# Reading a nanobody's interface with a galectin

The target is a galectin from fleas (Pulicidae), possibly a single domain of it: MSFFDIFQECCGKSGLPPDITQKPPMPAPPTNHFIGHVPRPLRHGDVVVIKGTVAEEPEKFSINLCCDHHYPPRDIAYHSKTIFGDDDHVVTNQKVGNEWQEQSEPHSNPFQPGSDFTVTIHLNEDGIVTYEGHSNYLHECQHSHDVADVKTVQVWHDVQRVRELTFRFAD

The starting binder is a nanobody: QVQLVESGGGLVQAGGSLRLSCAASGFTVSTYQMYWYRQAPGKEREWVAAIDDEFDTAEYADSVKGRFTISRDNAKNTVYLQMNSLKPEDTAVYYCYVKVLSNYWGQGTQVTVSA

The site spans the target's strands, carrying Lys60, His79, Lys81, Ile83, His89 and Trp156, and loops carrying Tyr71, Asp87, Trp100 and His157. Numbering runs sequentially along each chain, without an antibody scheme, and CDR1 to CDR3 are the nanobody's binding loops.

All structures and binding changes here are computed, and none is confirmed by measurement. Each trial modifies the running best, initially the starting binder, and is compared with it.

## CDR2 and the surrounding contacts

Problem 1. Binder Asp52, in CDR2, lies against target Trp100 and hydrogen-bonds to it. Does the Asp52 to Val variant hold the target more tightly?

Solution. Seemingly not; its predicted grip loosens sharply, and no reliable pose emerges. Valine's branched hydrocarbon may be a poor fit for a polar spot.

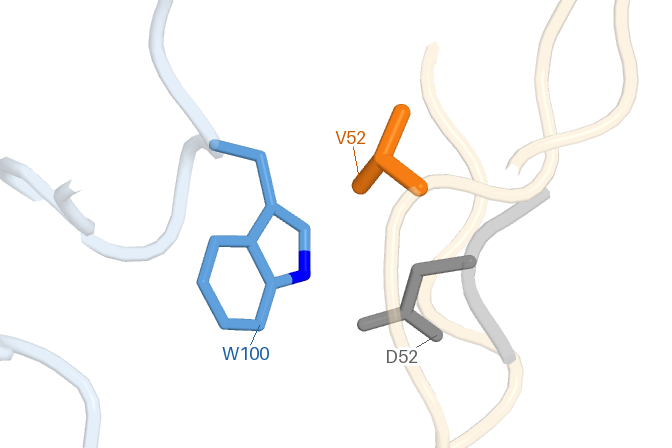
Asp52 to Val, laid onto the earlier pose beside target Trp100, with the old side chain gray, the new one orange and target residues blue. Dashes in these pictures mark polar contacts in a single prediction; some don't hold up in repeat predictions, and the text doesn't count them.

Problem 2. What would you expect from Asp52 to Arg, at the same contact with target Trp100?

Solution. Expect much weaker binding, with an uncertain pose. Arginine is longer and oppositely charged, and either difference could matter.

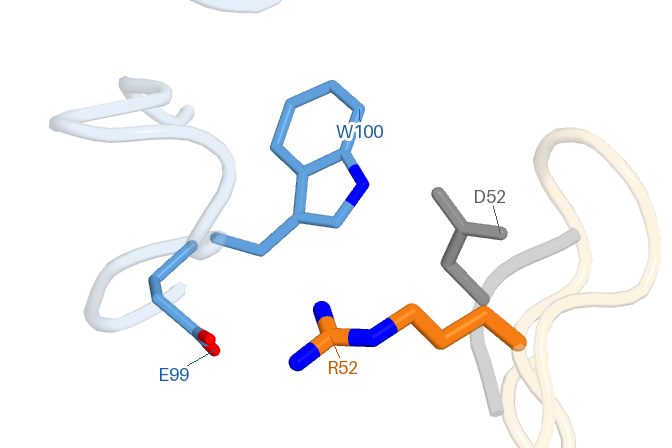
Asp52 to Arg, with target Glu99 and Trp100.

Problem 3. In CDR1, binder Tyr32 rests on target Ile83 and His89, while Thr57 in CDR2 grazes target Lys95 and Asn98. Does Tyr32 to Phe with Thr57 to Tyr improve, impair or maintain binding?

Solution. It likely impairs it badly. Without a trustworthy pose, we cannot separate the lost hydroxyl at 32 from the added bulk at 57.

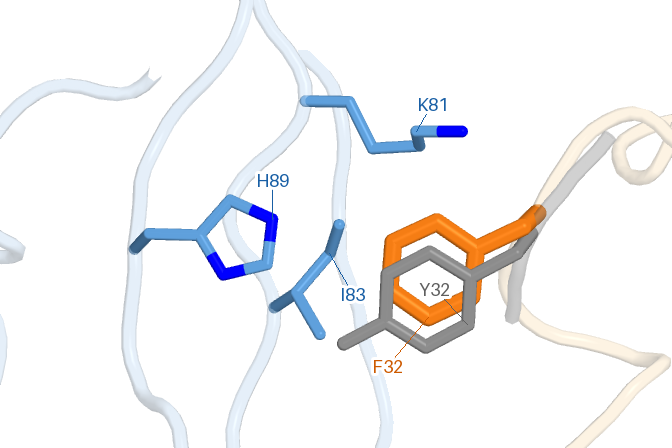
Tyr32 to Phe, with target Lys81, Ile83 and His89.

Problem 4. Would Thr57 to Ser alone, at that glancing contact with target Lys95 and Asn98, beat the running best?

Solution. Probably not; they are predicted to be even, so threonine stays. Ser57 makes no lasting contact, while binder Thr31 picks up target Glu59. Threonine's methyl seems to contribute little.

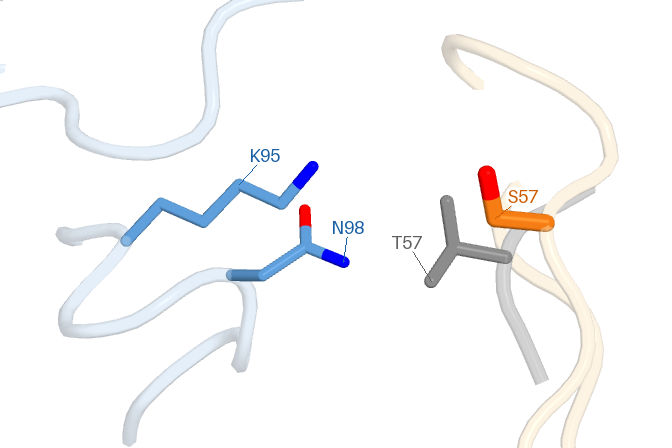
Thr57 to Ser, with target Lys95 and Asn98.

Problem 5. Is binding preserved, improved or reduced when Asp52 to Trp replaces the hydrogen-bond partner of target Trp100?

Solution. Greatly reduced, in the prediction, and the binder finds no convincing placement. The large indole may not fit here.

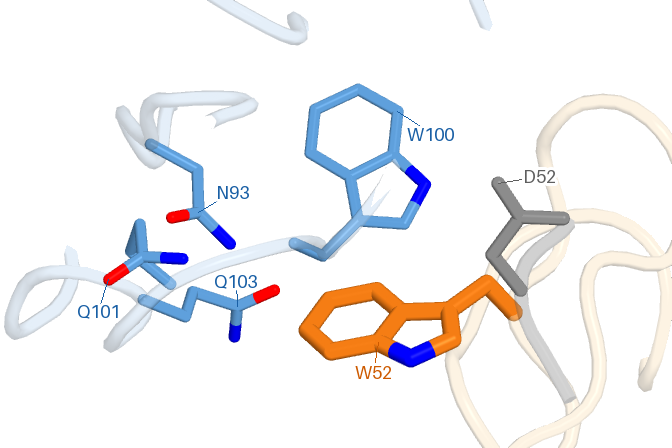
Asp52 to Trp, with target Asn93, Trp100, Gln101 and Gln103.

Problem 6. Binder Phe55 nestles against target Tyr71, Pro72, Pro73, Lys95, Trp100 and Trp156, and Asp52 also meets Trp100. Briefly: Asp52 to Pro plus Phe55 to Leu, and binding?

Solution. The pair is predicted to impair it severely, leaving the pose unresolved. Proline could distort CDR2, and leucine lacks a flat face for the target's rings.

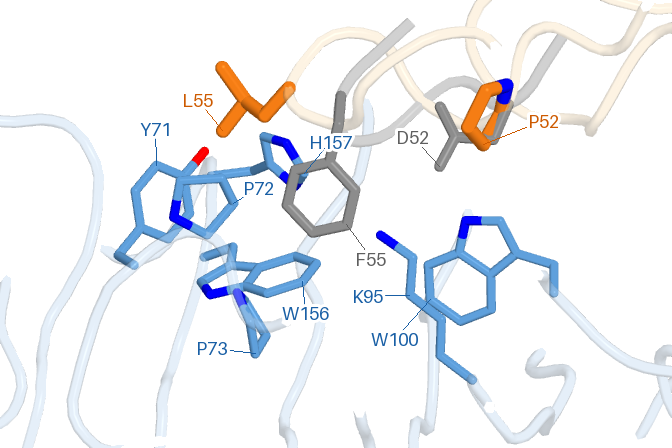
Phe55 to Leu and Asp52 to Pro, with target residues including Tyr71, Pro72, Pro73, Trp100 and Trp156.

Problem 7. Binder Glu54 touches target His79, Trp100 and Trp156 and hydrogen-bonds to His157. In CDR3, Leu101 rests on target Asp87, His89 and Pro106. Does Glu54 to Asp with Leu101 to Asn tighten the hold?

Solution. Seemingly not; the modelled grip loosens, and the pose is doubtful. Both positions may need more reach than these short polar side chains offer.

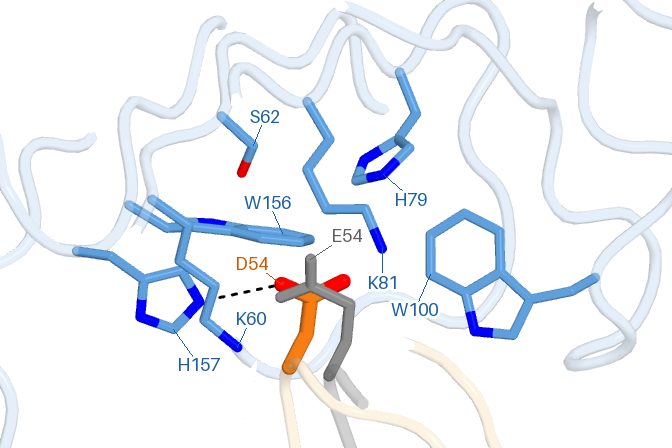
Glu54 to Asp, with target residues including His79, Trp100, Trp156 and His157.

Problem 8. Binder Glu59 lies against target Glu99 and hydrogen-bonds to the backbone of Trp100, the residue that binder Asp52 also contacts. What would you expect from Asp52 to Leu with Glu59 to Ser?

Solution. Expect far weaker binding and no dependable pose. Both links to Trp100 are at risk, though the change at 52 could suffice.

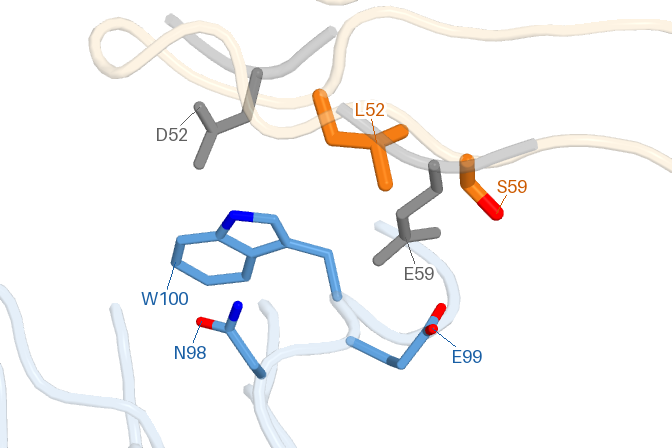
Asp52 to Leu and Glu59 to Ser, with target Asn98, Glu99 and Trp100.

Problem 9. Does Asp52 to Tyr, putting a phenol where the acid meets target Trp100, improve, impair or maintain binding?

Solution. It likely impairs it heavily, with no settled pose. Valine, arginine, tryptophan and tyrosine all fare poorly, suggesting a need for aspartate's compact, charged form.

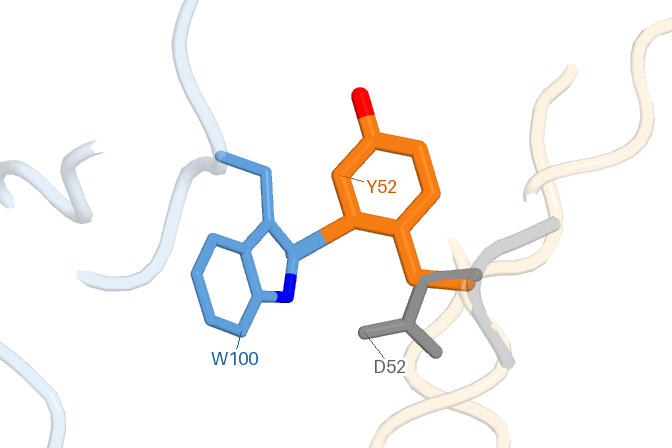
Asp52 to Tyr, with target Trp100.

Problem 10. Binder Asp53 forms salt bridges with target Lys60 and Lys81, plus a backbone hydrogen bond to Lys60. Binder Lys99 pairs with target Glu105. Would Asp53 to Tyr with Lys99 to Phe beat the running best?

Solution. Probably not; it is predicted to fall far short, and its placement is unclear. Neutral rings cannot replace salt bridges, which plausibly explains the loss.

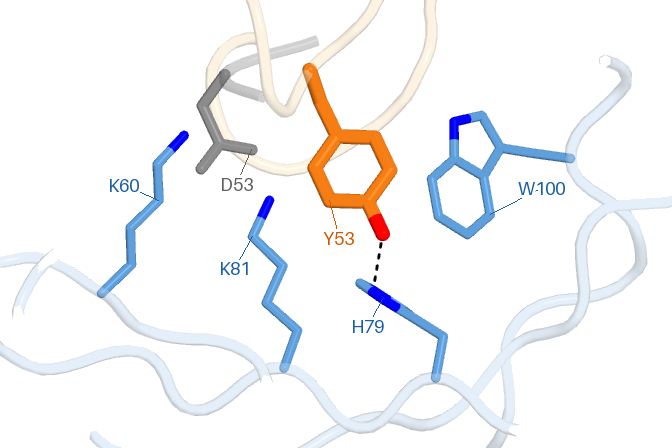
Asp53 to Tyr, with target Lys60, His79, Lys81 and Trp100.

Problem 11. Binder Glu59 touches target Glu99 and bonds to the Trp100 backbone. Is binding preserved, improved or reduced after Glu59 to Asp?

Solution. Preserved, by prediction, and glutamate stays. Asp59 lacks the hydrogen bond and sits near the like charge of target Glu99, so this contact appears tolerant.

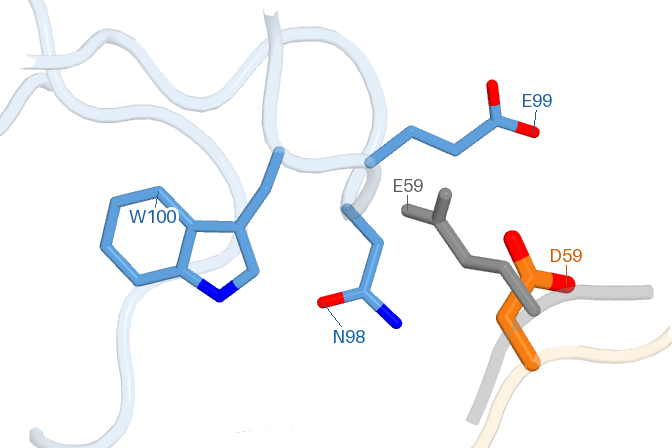
Binder Glu59 to Asp, with target Asn98, Glu99 and Trp100.

## The loops facing the target's strands

Problem 12. Binder Tyr35 has no regular target contact, while Glu54 meets target His79, Trp100, Trp156 and His157. Briefly: Tyr35 to Lys plus Glu54 to Trp, and binding?

Solution. The pair improves predicted binding, and both substitutions enter the running best. Trp54 spreads across target Lys60, Phe61, Ser62, His79, Lys81, Trp156 and His157, with a backbone hydrogen bond to His157. Binder Phe55 gains target His33, and binder Glu59 bonds to Asn98.

In exchange, the binder loses Tyr32's contact with His89, Asp52's bond to Trp100 and Asp53's salt bridge to Lys60. Lys35 stays clear of the target, so the indole's broad packing is the likelier cause, though it is not tested alone.

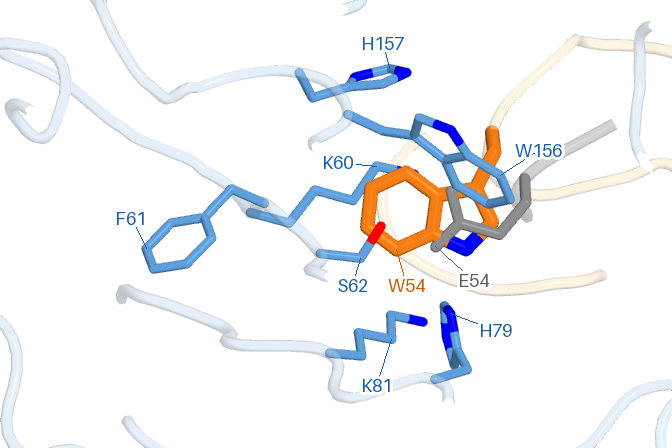
Glu54 to Trp, with target Lys60, Phe61, Ser62, His79, Lys81, Trp156 and His157.

Problem 13. Binder Asp52 now only brushes target Trp100, while Asp53 keeps its backbone bond to Lys60 and salt bridge to Lys81. Does Asp52 to Asn with Asp53 to Lys hold more tightly?

Solution. Seemingly not; predicted binding drops steeply, with no credible pose. Lys53 would face the target's lysines and probably repel them, although Asn52 may share the blame.

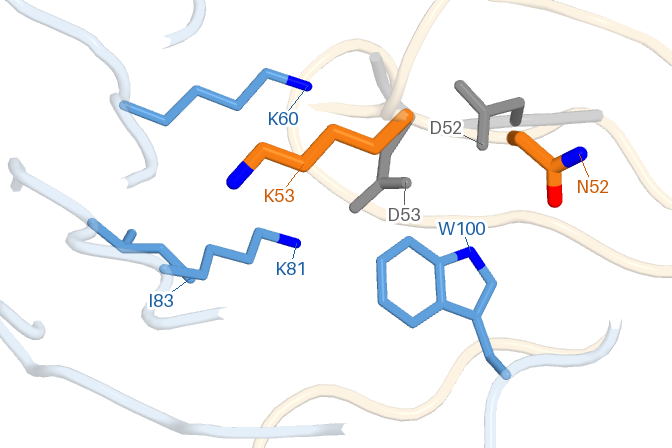
Asp53 to Lys and Asp52 to Asn, laid onto the earlier pose, with target Lys60, Lys81, Ile83 and Trp100.

Problem 14. In CDR1, binder Thr31 touches target Lys60 and Ile83 and makes a backbone hydrogen bond to Lys81. What would you expect from Thr31 to Asn?

Solution. Expect stronger binding, probably; Asn31 joins the running best. It keeps the Lys60 and Lys81 contacts, but both it and binder Tyr32 lose touch with Ile83. These contacts do not explain the gain.

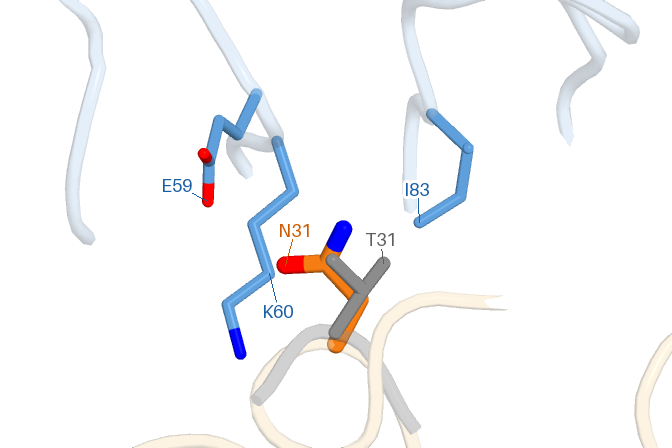
Thr31 to Asn, with target Glu59, Lys60 and Ile83.

## CDR3 together with CDR2

Problem 15. Binder Thr57 skims target Pro72, and Leu101 now rests on target His89 and Pro106. Does Thr57 to Val with Leu101 to Lys improve, impair or maintain binding?

Solution. It likely improves it, and both are carried forward. Val57 still only skims Pro72. Lys101 keeps leucine's contacts and adds packing and a salt bridge with target Asp87, while binder Lys99 loses a bridge to target Glu102. Lysine's long stem and charged tip plausibly suit this patch, but Val57 may contribute.

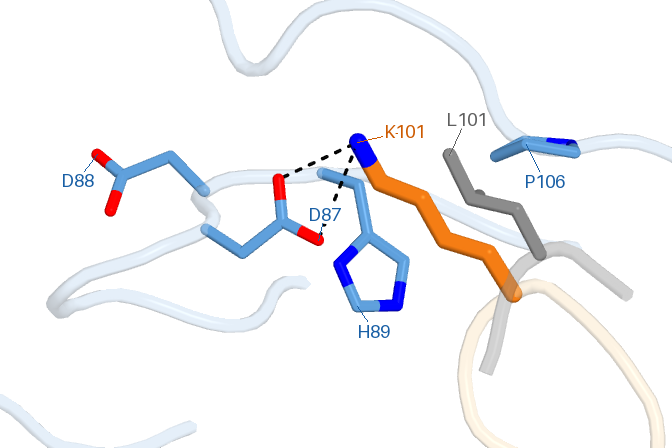
Leu101 to Lys, with target Asp87, Asp88, His89 and Pro106.

Problem 16. Binder Trp54 covers the patch around target His79 and Trp156, and Lys101 meets Asp87, His89 and Pro106. Would Trp54 to Glu with Lys101 to Arg beat the running best?

Solution. Probably not; it is predicted to fall short. Glu54 hydrogen-bonds to target Ser62 and His157 but covers less surface. Arg101 keeps the Asp87 bridge and bonds to the Asp88 backbone, but leaves His89. Binder Asp52 and Asp53 regain their links to Trp100 and Lys60, and Lys99 loses contact with target Gln103. The added polar bonds apparently cannot repay the lost packing.

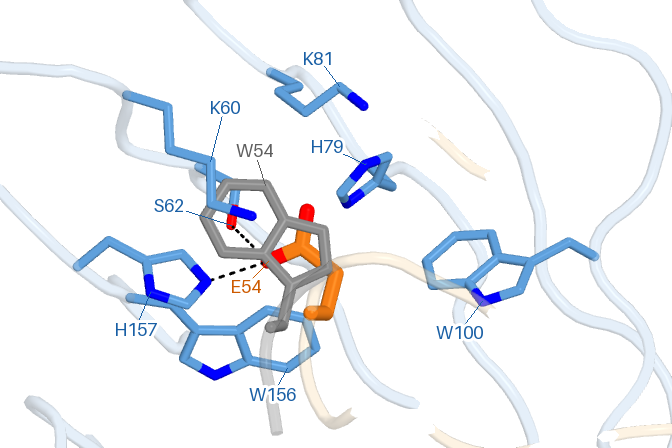
Trp54 to Glu, with target residues including Ser62, His79, Trp156 and His157.

Problem 17. Binder Val100 makes a backbone hydrogen bond to target Gln103, and Trp54 covers the His79 patch. Is binding preserved, improved or reduced after Trp54 to Glu with Val100 to Ala?

Solution. Reduced, in the prediction, so neither is kept. The pose shifts, Ala100 merely grazes target His89 and Gln103, and binder Phe55 leaves His33. Glu54 resumes its original contacts, and Asp52 and Asp53 recover their links. Both reversions to glutamate lose ground, which points toward tryptophan, though each has a companion substitution.

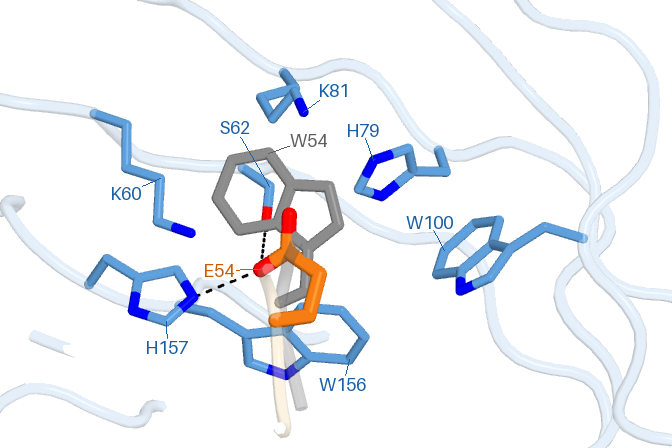
Trp54 to Glu, with the old binder laid onto the new pose and target residues including His79, Trp100, Trp156 and His157.

## The whole interface

The overall best comes from trial 15, carrying Asn31, Lys35, Trp54, Val57 and Lys101. It is predicted to bind far better than the start, with a confidently modelled interface: QVQLVESGGGLVQAGGSLRLSCAASGFTVSNYQMKWYRQAPGKEREWVAAIDDWFDVAEYADSVKGRFTISRDNAKNTVYLQMNSLKPEDTAVYYCYVKVKSNYWGQGTQVTVSA

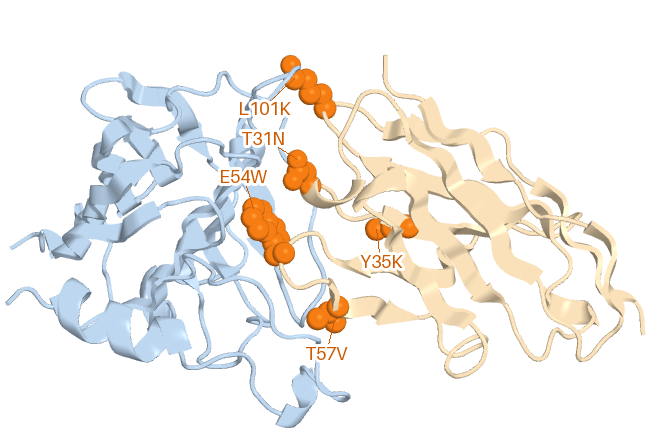
The final complex, with the target pale blue, the binder pale orange and side chains that differ from the start as orange spheres.

The predictions favor an aromatic centre in CDR2: Trp54 across the target's His79 and Trp156 patch, and Phe55 against His33, Tyr71, Pro72, Pro73 and Trp156. Beside them, they favor acidic Asp53 facing target Lys81. Asp52 is worth keeping despite its faint final contact, perhaps because it shapes the loop.

In CDR1, Ser30 and Asn31 make backbone hydrogen bonds to target Lys60 and Lys81, and Tyr32 rests on Ile83 in the final model. In CDR3, Lys99 and Val100 meet target Gln103, and a long, positive side chain at 101 appears to suit Asp87, His89 and Pro106.

Binder position 57 tolerates small side chains, and 59 takes either acid. The predictions argue against hydrophobic, bulky or positive residues at 52 and, from paired substitutions only, against removing the acid at 53 or shrinking 54 and 55.